User: The target is a bacterial DUF1801 domain-containing protein, with this sequence: MKAVAVSVDAYITGFPPATQAVLKQLRSVINTTARQAEEKISYGMPAFILHGKNLLYYAGYKNHVALYAIPNVKEFQKDYSKYKTSGKGTIQFPLDKPLPVTLIKRIVKYRIQQLTPKP

The starting nanobody, numbered sequentially along its chain, is: QVQLVESGGGSVQAGGSLRLSCAASGQTSSIYWMGWFRQAPGKEREGVAALKTRDGTTYYADSVKGRFTVSLDNAKNTVYLQMNSLKPEDTALYYCAAGKDEGGFGGLREFYDYWGQGTQVTVSA

Backbone model:
Amino acid sequence: MKAVAVSVDAYITGFPPATQAVLKQLRSVINTTARQAEEKISYGMPAFILHGKNLLYYAGYKNHVALYAIPNVKEFQKDYSKYKTSGKGTIQFPLDKPLPVTLIKRIVKYRIQQLTPKP
Amino acid sequence: QVQLVESGGGSVQAGGSLRLSCAASGQTSSIYWMGWFRQAPGKEREGVAALKTRDGTTYYADSVKGRFTVSLDNAKNTVYLQMNSLKPEDTALYYCAAGKDEGGFGGLREFYDYWGQGTQVTVSA
Repeated sequence: MKAVAVSVDAYITGFPPATQAVLKQLRSVINTTARQAEEKISYGMPAFILHGKNLLYYAGYKNHVALYAIPNVKEFQKDYSKYKTSGKGTIQFPLDKPLPVTLIKRIVKYRIQQLTPKP
Repeated sequence: QVQLVESGGGSVQAGGSLRLSCAASGQTSSIYWMGWFRQAPGKEREGVAALKTRDGTTYYADSVKGRFTVSLDNAKNTVYLQMNSLKPEDTALYYCAAGKDEGGFGGLREFYDYWGQGTQVTVSA
């Protein structure tokens, strides 16, 4: 029986080394872009919380990692077309290709704005 | 087209249990995710539990893990939420949701295509 992860570190350690490396990279990009966000486990996977709301979730799979709660807006439509998406706030990044760090940073910054109260 | 009807809500004292049911009808063979959400007065609707219909994999919000269990009866097209050790914080209108997209994440309300009307759960101290 697979144990339920109690921390983000424990979650990542449960994967093969190549997947761990990609998950650590994804985690680092989000952390450094959203420095005020809190990390926790939610729905059995890592989540970032900002202003009491879910900023983003990410997860590891056999052949990809996924990012959840991404913005579904025209600004990203062309960028998302390069990846497998749900059209409902999910995107997948293959493990055998480099993470699109610049795109991920843009996604995080957009989500931060969406969760930040406007004057 | 899929219709979802929740039942089983009610009032209980803290520490009690309730079992919610969500009967699905219509084109249910196209449903890959079933989920439960809840909304307390003055708060945003939040995910509680989700289940993949193909393999039975379950997912839970941190606040309910260990206390709530989601399950599916495929023969009856009915998903259940067994709620144990209830707390006043669990008081909310509970919604059943169904999603047609296998590749999504069942914790996001935007992922779901069909919603029930909700059933009230009230937990008194």

Model: All structures and binding outcomes here are computed predictions, not measurements.

User: The first replacement is F111G in the binder's CDR3. F111 has no known contacts, since the starting design cannot be placed reliably on the target. Is this variant predicted to bind less or more avidly?

Model: Less avidly, by the prediction. Its placement is also uncertain, so contacts cannot explain the drop. The starting sequence remains the working design.

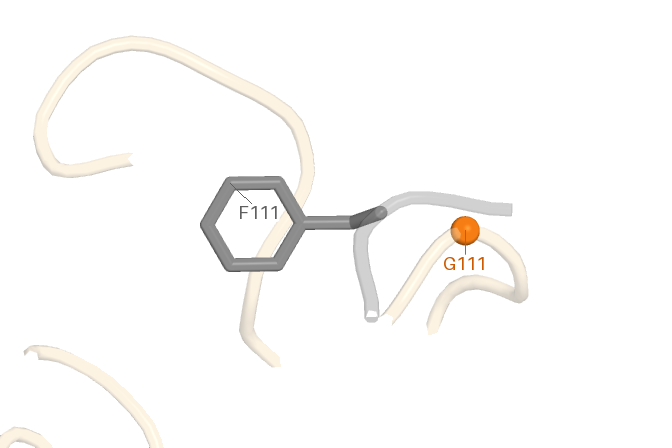
Close-up of F111G, with the old binder laid onto the new pose and no target residue near enough to draw; close-ups show old side chains gray, new ones orange and target residues blue. Only one of the repeated predictions is pictured each time, with dashes for its possible hydrogen bonds; the discussion ignores those that don't recur across predictions.

User: F105, also in CDR3, likewise has no known partners. Which direction does predicted binding move with F105Q?

Model: Sharply upward, and a well-defined complex appears. Q105 hydrogen-bonds to the backbone of target S42 and rests against M45 and Y57. Its amide probably anchors the loop through a bond that phenylalanine's ring cannot make. This becomes the working design.

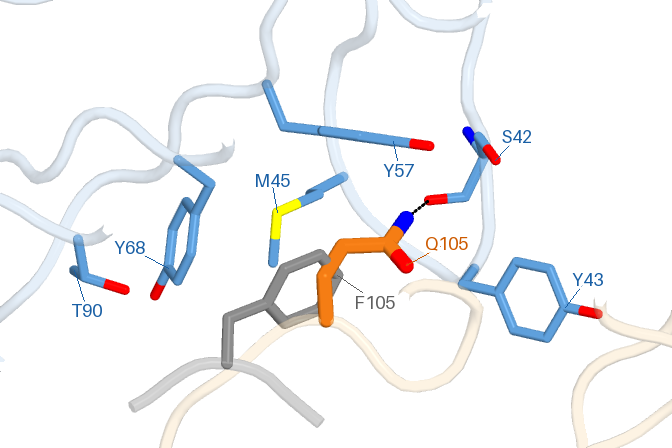
F105Q with target S42, Y43, M45, Y57, Y68 and T90.

User: Binder A50, in CDR2, sits against target Y43, while F111 now lies against target Y68, K88 and T90. Does A50V with F111L show enhanced affinity over the working design?

Model: No, predicted affinity is greatly diminished, and the binder has no dependable position. Valine might crowd Y43, or leucine might replace the ring poorly, but the pair does not separate these possibilities. Neither is kept.

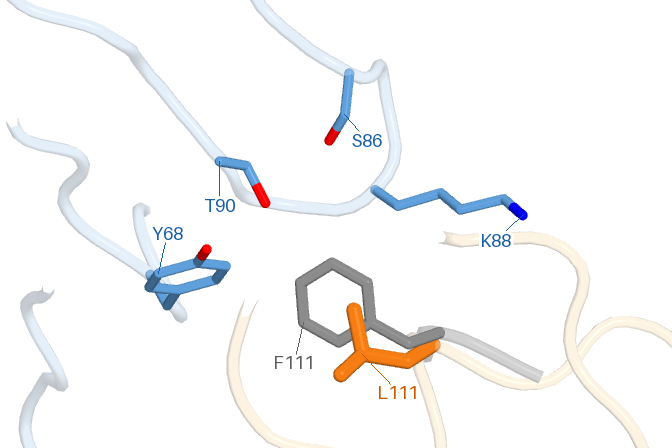
F111L laid onto the earlier design's pose, with target Y68, S86, K88 and T90.

User: L108 in CDR3 leans on target Y57. Give me a call on L108F: keep, cut, or indifferent?

Model: Cut; predicted binding worsens greatly, and the docking becomes uncertain. Both residues are hydrophobic, so the likely problem is shape: a broad, rigid ring may not fit where leucine does.

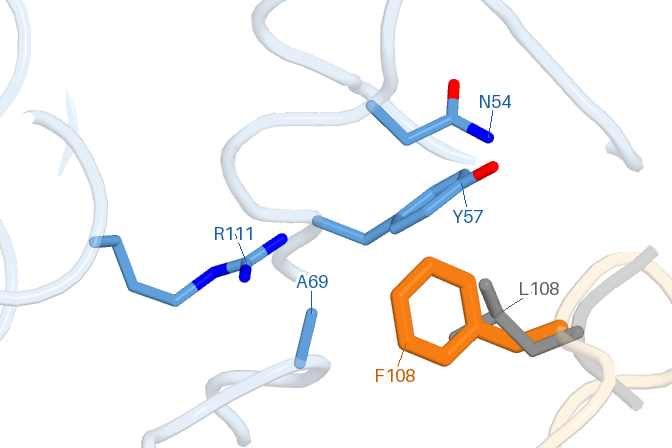
L108F with the target's N54, Y57, A69 and R111.

User: E110 in CDR3 only grazes target K88. How does E110R affect the computed thermodynamic favourability of binding?

Model: It goes far down, leaving no trustworthy complex. So light a contact hardly explains this, although putting a positive charge near a lysine could cause repulsion. E110 stays.

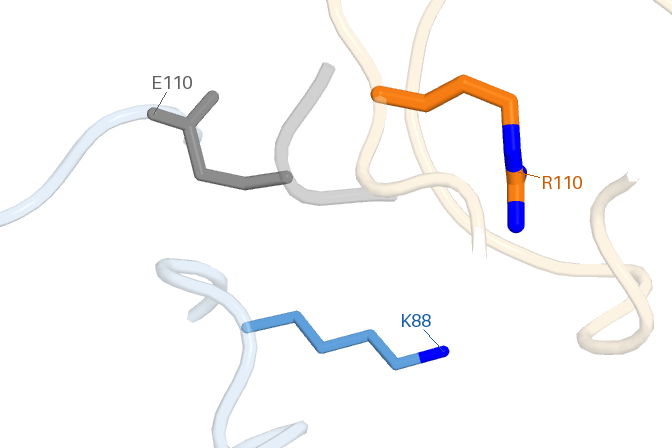
E110R laid onto the earlier design's pose, with target K88.

User: In CDR3, D101 forms a salt bridge with target K88, and G107 brushes target Y43. Does the variant with D101E and G107L lose affinity?

Model: Yes, much of the predicted affinity is lost, along with a settled binding position. Glutamate keeps the charge but might misplace it, while leucine adds nonpolar bulk. Either could be responsible, and both are dropped.

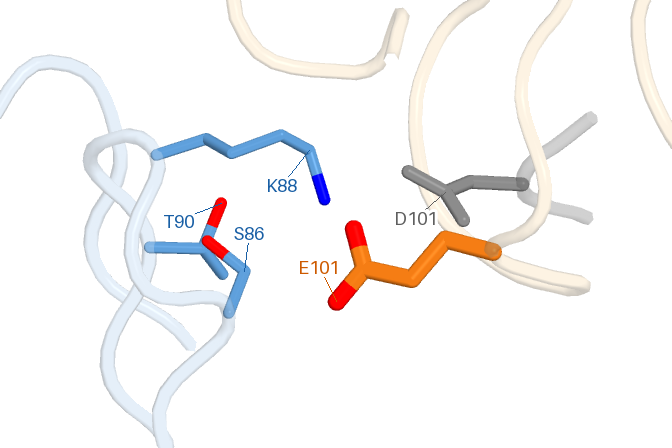
D101E with target S86, K88 and T90.

User: Take G107F alone, at that same glycine beside target Y43. Is it expected to bind less or more avidly than the working design?

Model: Far less avidly, with no reliable placement in the prediction. An aromatic neighbour is evidently not enough to make a ring welcome. The site may not suit a large nonpolar group, so glycine stays.

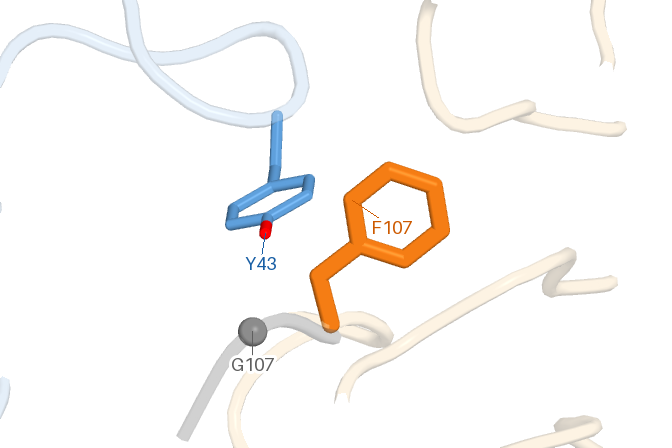
G107F with target Y43.

User: D101N changes only the aspartate paired with target K88. Which way does predicted binding move?

Model: Downward. N101 makes no lasting target contact, and binder F111 also loses its packing against K88. Asparagine is about the same size as aspartate but neutral, which suggests that the charge holds this lysine in place. D101 is retained.

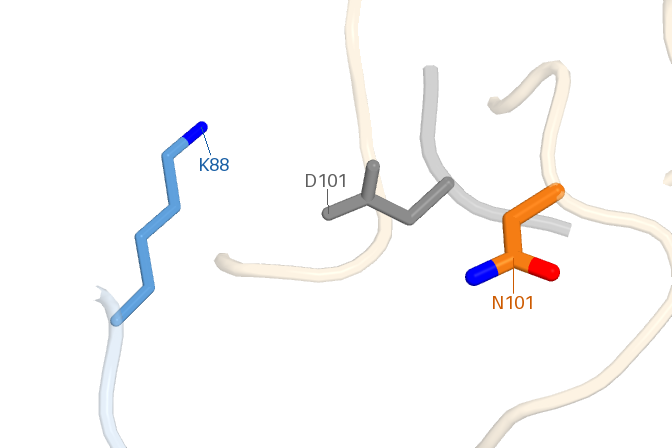
D101N with target K88.

User: Binder Q105 bonds to the backbone of target S42 and contacts M45 and Y57. Does Q105E enhance affinity?

Model: No, computed affinity is severely diminished, and the binding arrangement becomes unclear. Glutamate has glutamine's shape but cannot donate a hydrogen bond, and its charge may be costly to bury. With phenylalanine also faring poorly, the neutral amide seems to be what matters. Q105 stays.

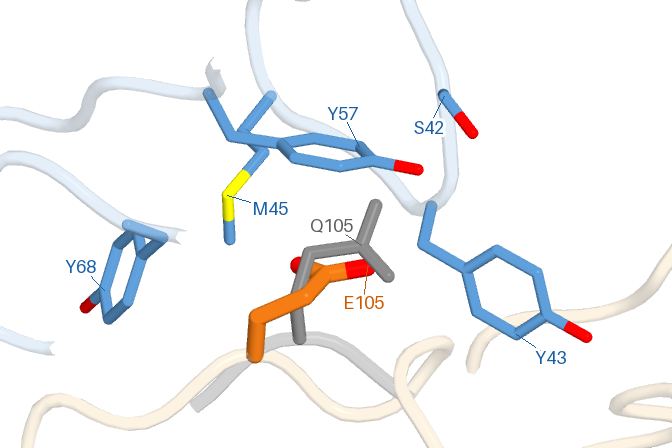
Q105E with target S42, Y43, M45, Y57 and Y68.

User: G103 in CDR3 has no consistent contact with the target. Keep, cut, or indifferent on G103E?

Model: Keep; predicted binding improves greatly. E103 lies against target Y61 and hydrogen-bonds to H64. It appears to reach a patch that glycine leaves unused, with its carbon chain suiting the tyrosine and its carboxylate the histidine. The working design now carries F105Q and G103E.

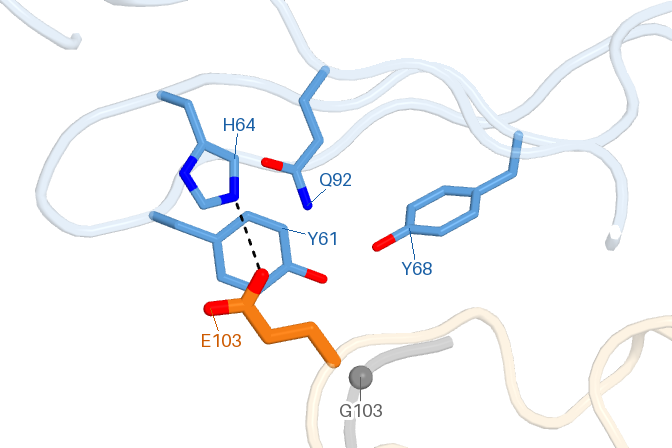
G103E with target Y61, H64, Y68 and Q92.

User: Binder A50 rests against target Y43. What does A50L do to the favourability of binding?

Model: It falls steeply in the prediction. L50 still touches Y43, so lost contact is not the explanation. A larger side chain may keep the tyrosine from seating closely, which would also fit the earlier pair containing A50V. Alanine stays.

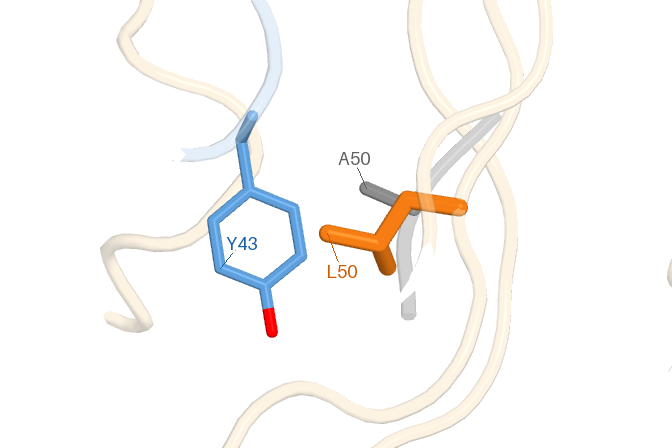
A50L with target Y43.

User: Binder G107 skims target Y43, and L108 now contacts target Y57 and A69. Does combining G107L with L108F lose affinity?

Model: Yes, predicted affinity drops heavily, and no convincing complex forms. L108F was already unfavourable alone, so this says little about G107L itself. Extra hydrophobic bulk seems a poor match for this stretch, and neither replacement is kept.

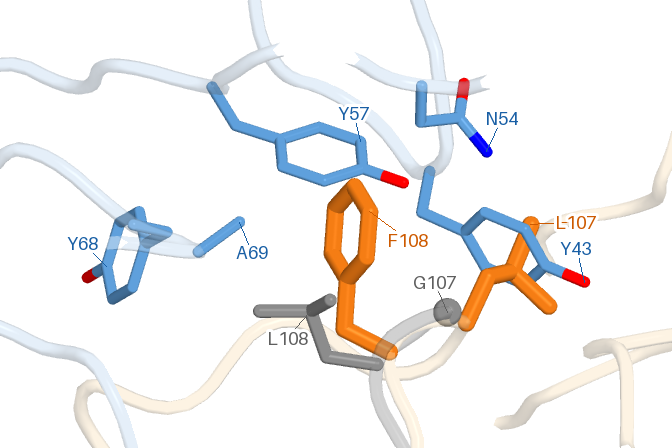
G107L and L108F laid onto the earlier design's pose, with target Y43, N54, Y57, Y68 and A69.

User: Binder T57, in CDR2, lightly touches target M1, K2 and V4. Is the T57P variant predicted to bind less or more avidly?

Model: About equally avidly. P57 has no persistent target contact, so those glancing touches on the target's N-terminus probably contribute little. The working design keeps T57.

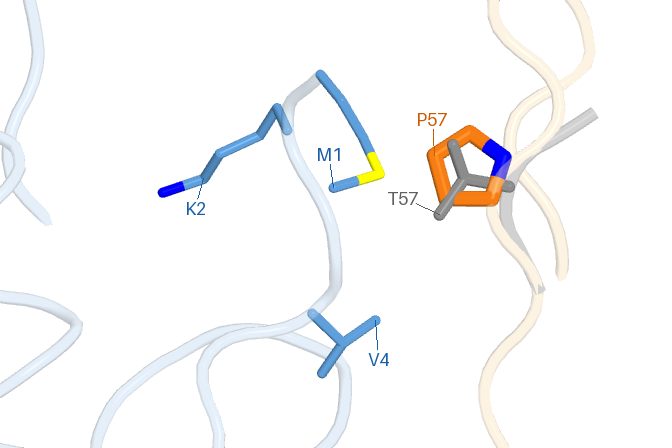
T57P with target M1, K2 and V4.

User: In the working design, binder F111 now only brushes target K88. Which direction does binding take with F111S?

Model: Far downward, by the prediction, and the binder's position becomes doubtful. That faint contact does not account for it. As with glycine earlier, a very small residue may leave CDR3 poorly supported or fail to reach the target. F111 stays.

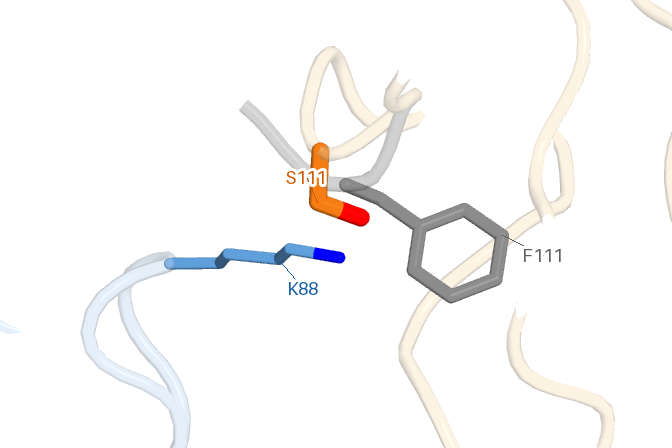
F111S laid onto the earlier design's pose, with target K88.

User: Y59 in CDR2 nestles against target V4, Y43 and G44. Does Y59P show enhanced affinity?

Model: No, expected affinity is much diminished, with no dependable docking. Proline removes the broad ring that spans these residues and may also distort the binder's backbone. Y59 is retained.

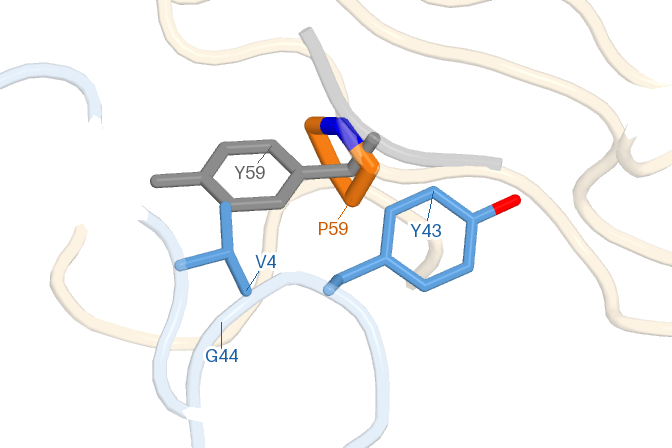
Y59P laid onto the earlier design's pose, with target V4, Y43 and G44.

User: Binder G107 and F111 make only slight contact, with target Y43 and K88 respectively. What is your call on G107E together with F111Q?

Model: Keep; predicted binding improves. E107 hydrogen-bonds to target S42, N54 and Y57 while lying against Y43 and Y57. Q111 hydrogen-bonds to target T90 and the backbone of K88. Both sites seem to welcome long side chains with polar tips, although the gain cannot be assigned to either one. Both join the working design.

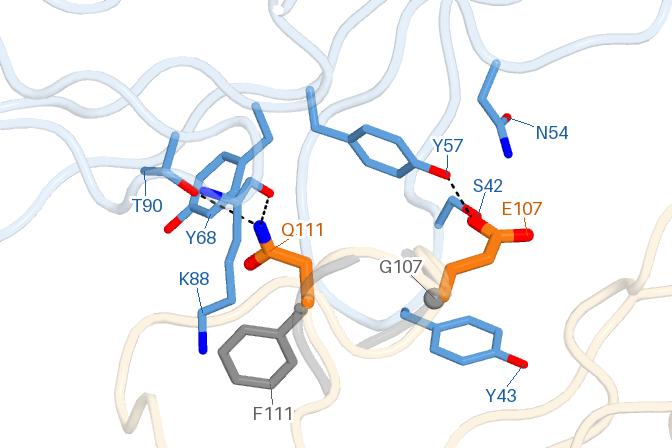
G107E and F111Q with target S42, Y43, N54, Y57, Y68, K88 and T90.

User: Binder E103 rests on target Y61, bonds to H64, and now uses its backbone to hydrogen-bond with Y61 and Y68. How does E103P affect the favourability of binding?

Model: It goes down markedly in the prediction. P103 holds no stable target contact, and binder Q111 loses its bonds to K88 and T90 as well. Proline lacks both the carboxylate and a backbone NH, and its rigidity probably shifts the rest of the loop. E103 stays.

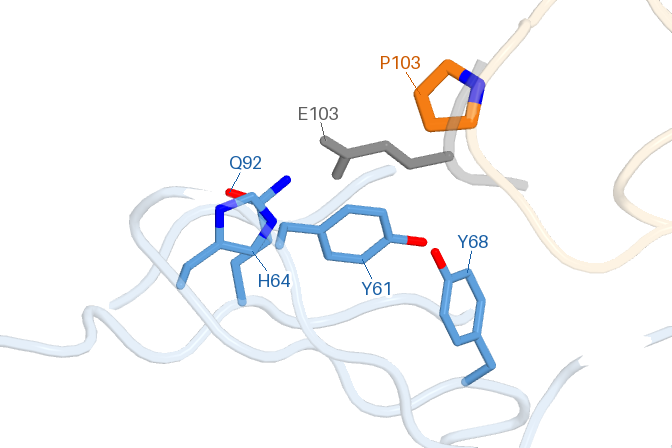
E103P with target Y61, H64, Y68 and Q92.

User: Binder E107 bonds to target S42, N54 and Y57 and presses against Y43 and Y57. Does the E107V variant lose affinity?

Model: Yes, a great deal of predicted affinity is lost, and the complex is no longer well defined. Valine's short, nonpolar side chain cannot make those hydrogen bonds. Together with phenylalanine's result, this suggests that a side chain here should satisfy the surrounding polar groups. E107 is retained.

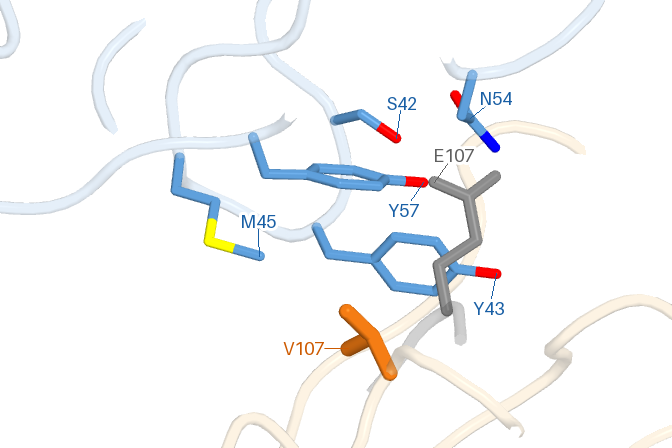
E107V with target S42, Y43, M45, N54 and Y57.

User: Which design comes out best overall?

Model: The one carrying G103E, F105Q, G107E and F111Q, all in CDR3. It is predicted to bind far better than the start, with a confidently modelled interface. Its sequence is: QVQLVESGGGSVQAGGSLRLSCAASGQTSSIYWMGWFRQAPGKEREGVAALKTRDGTTYYADSVKGRFTVSLDNAKNTVYLQMNSLKPEDTALYYCAAGKDEEGQGELREQYDYWGQGTQVTVSA

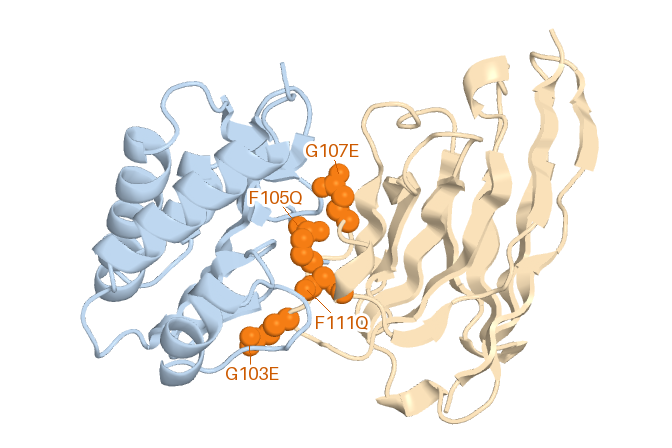
The whole final complex, with the target pale blue, the binder pale orange and side chains that differ from the start as orange spheres.

User: What does this target want from a binder?

Model: The predictions favour a CDR3 that lays long, polar side chains across the target's strands and adjoining loops. Binder position 105 wants a neutral amide for the backbone of target S42, and 103 wants glutamate for Y61 and H64. Glutamate at 107, facing S42, N54 and Y57, is favoured in combination with glutamine at 111, facing K88 and T90. Leucine at 108 suits target Y57 and A69.

Target K88 appears to want acidic neighbours: binder D101 forms a salt bridge with it, as does the untested D113. Around target Y43, the predictions favour a small alanine at binder position 50 and a tyrosine at 59. Binder D55 and D62 also pair with target K2 and K40, and the backbone of binder A49 bonds to Y43, though no variant tests these.

The predictions argue against more bulk at binder positions 50 and 108, nonpolar side chains at 107, and very small residues at 111. They also disfavour neutralising D101, reversing the charge at 110, putting an acid or a phenyl ring at 105, and placing proline at 59 or 103.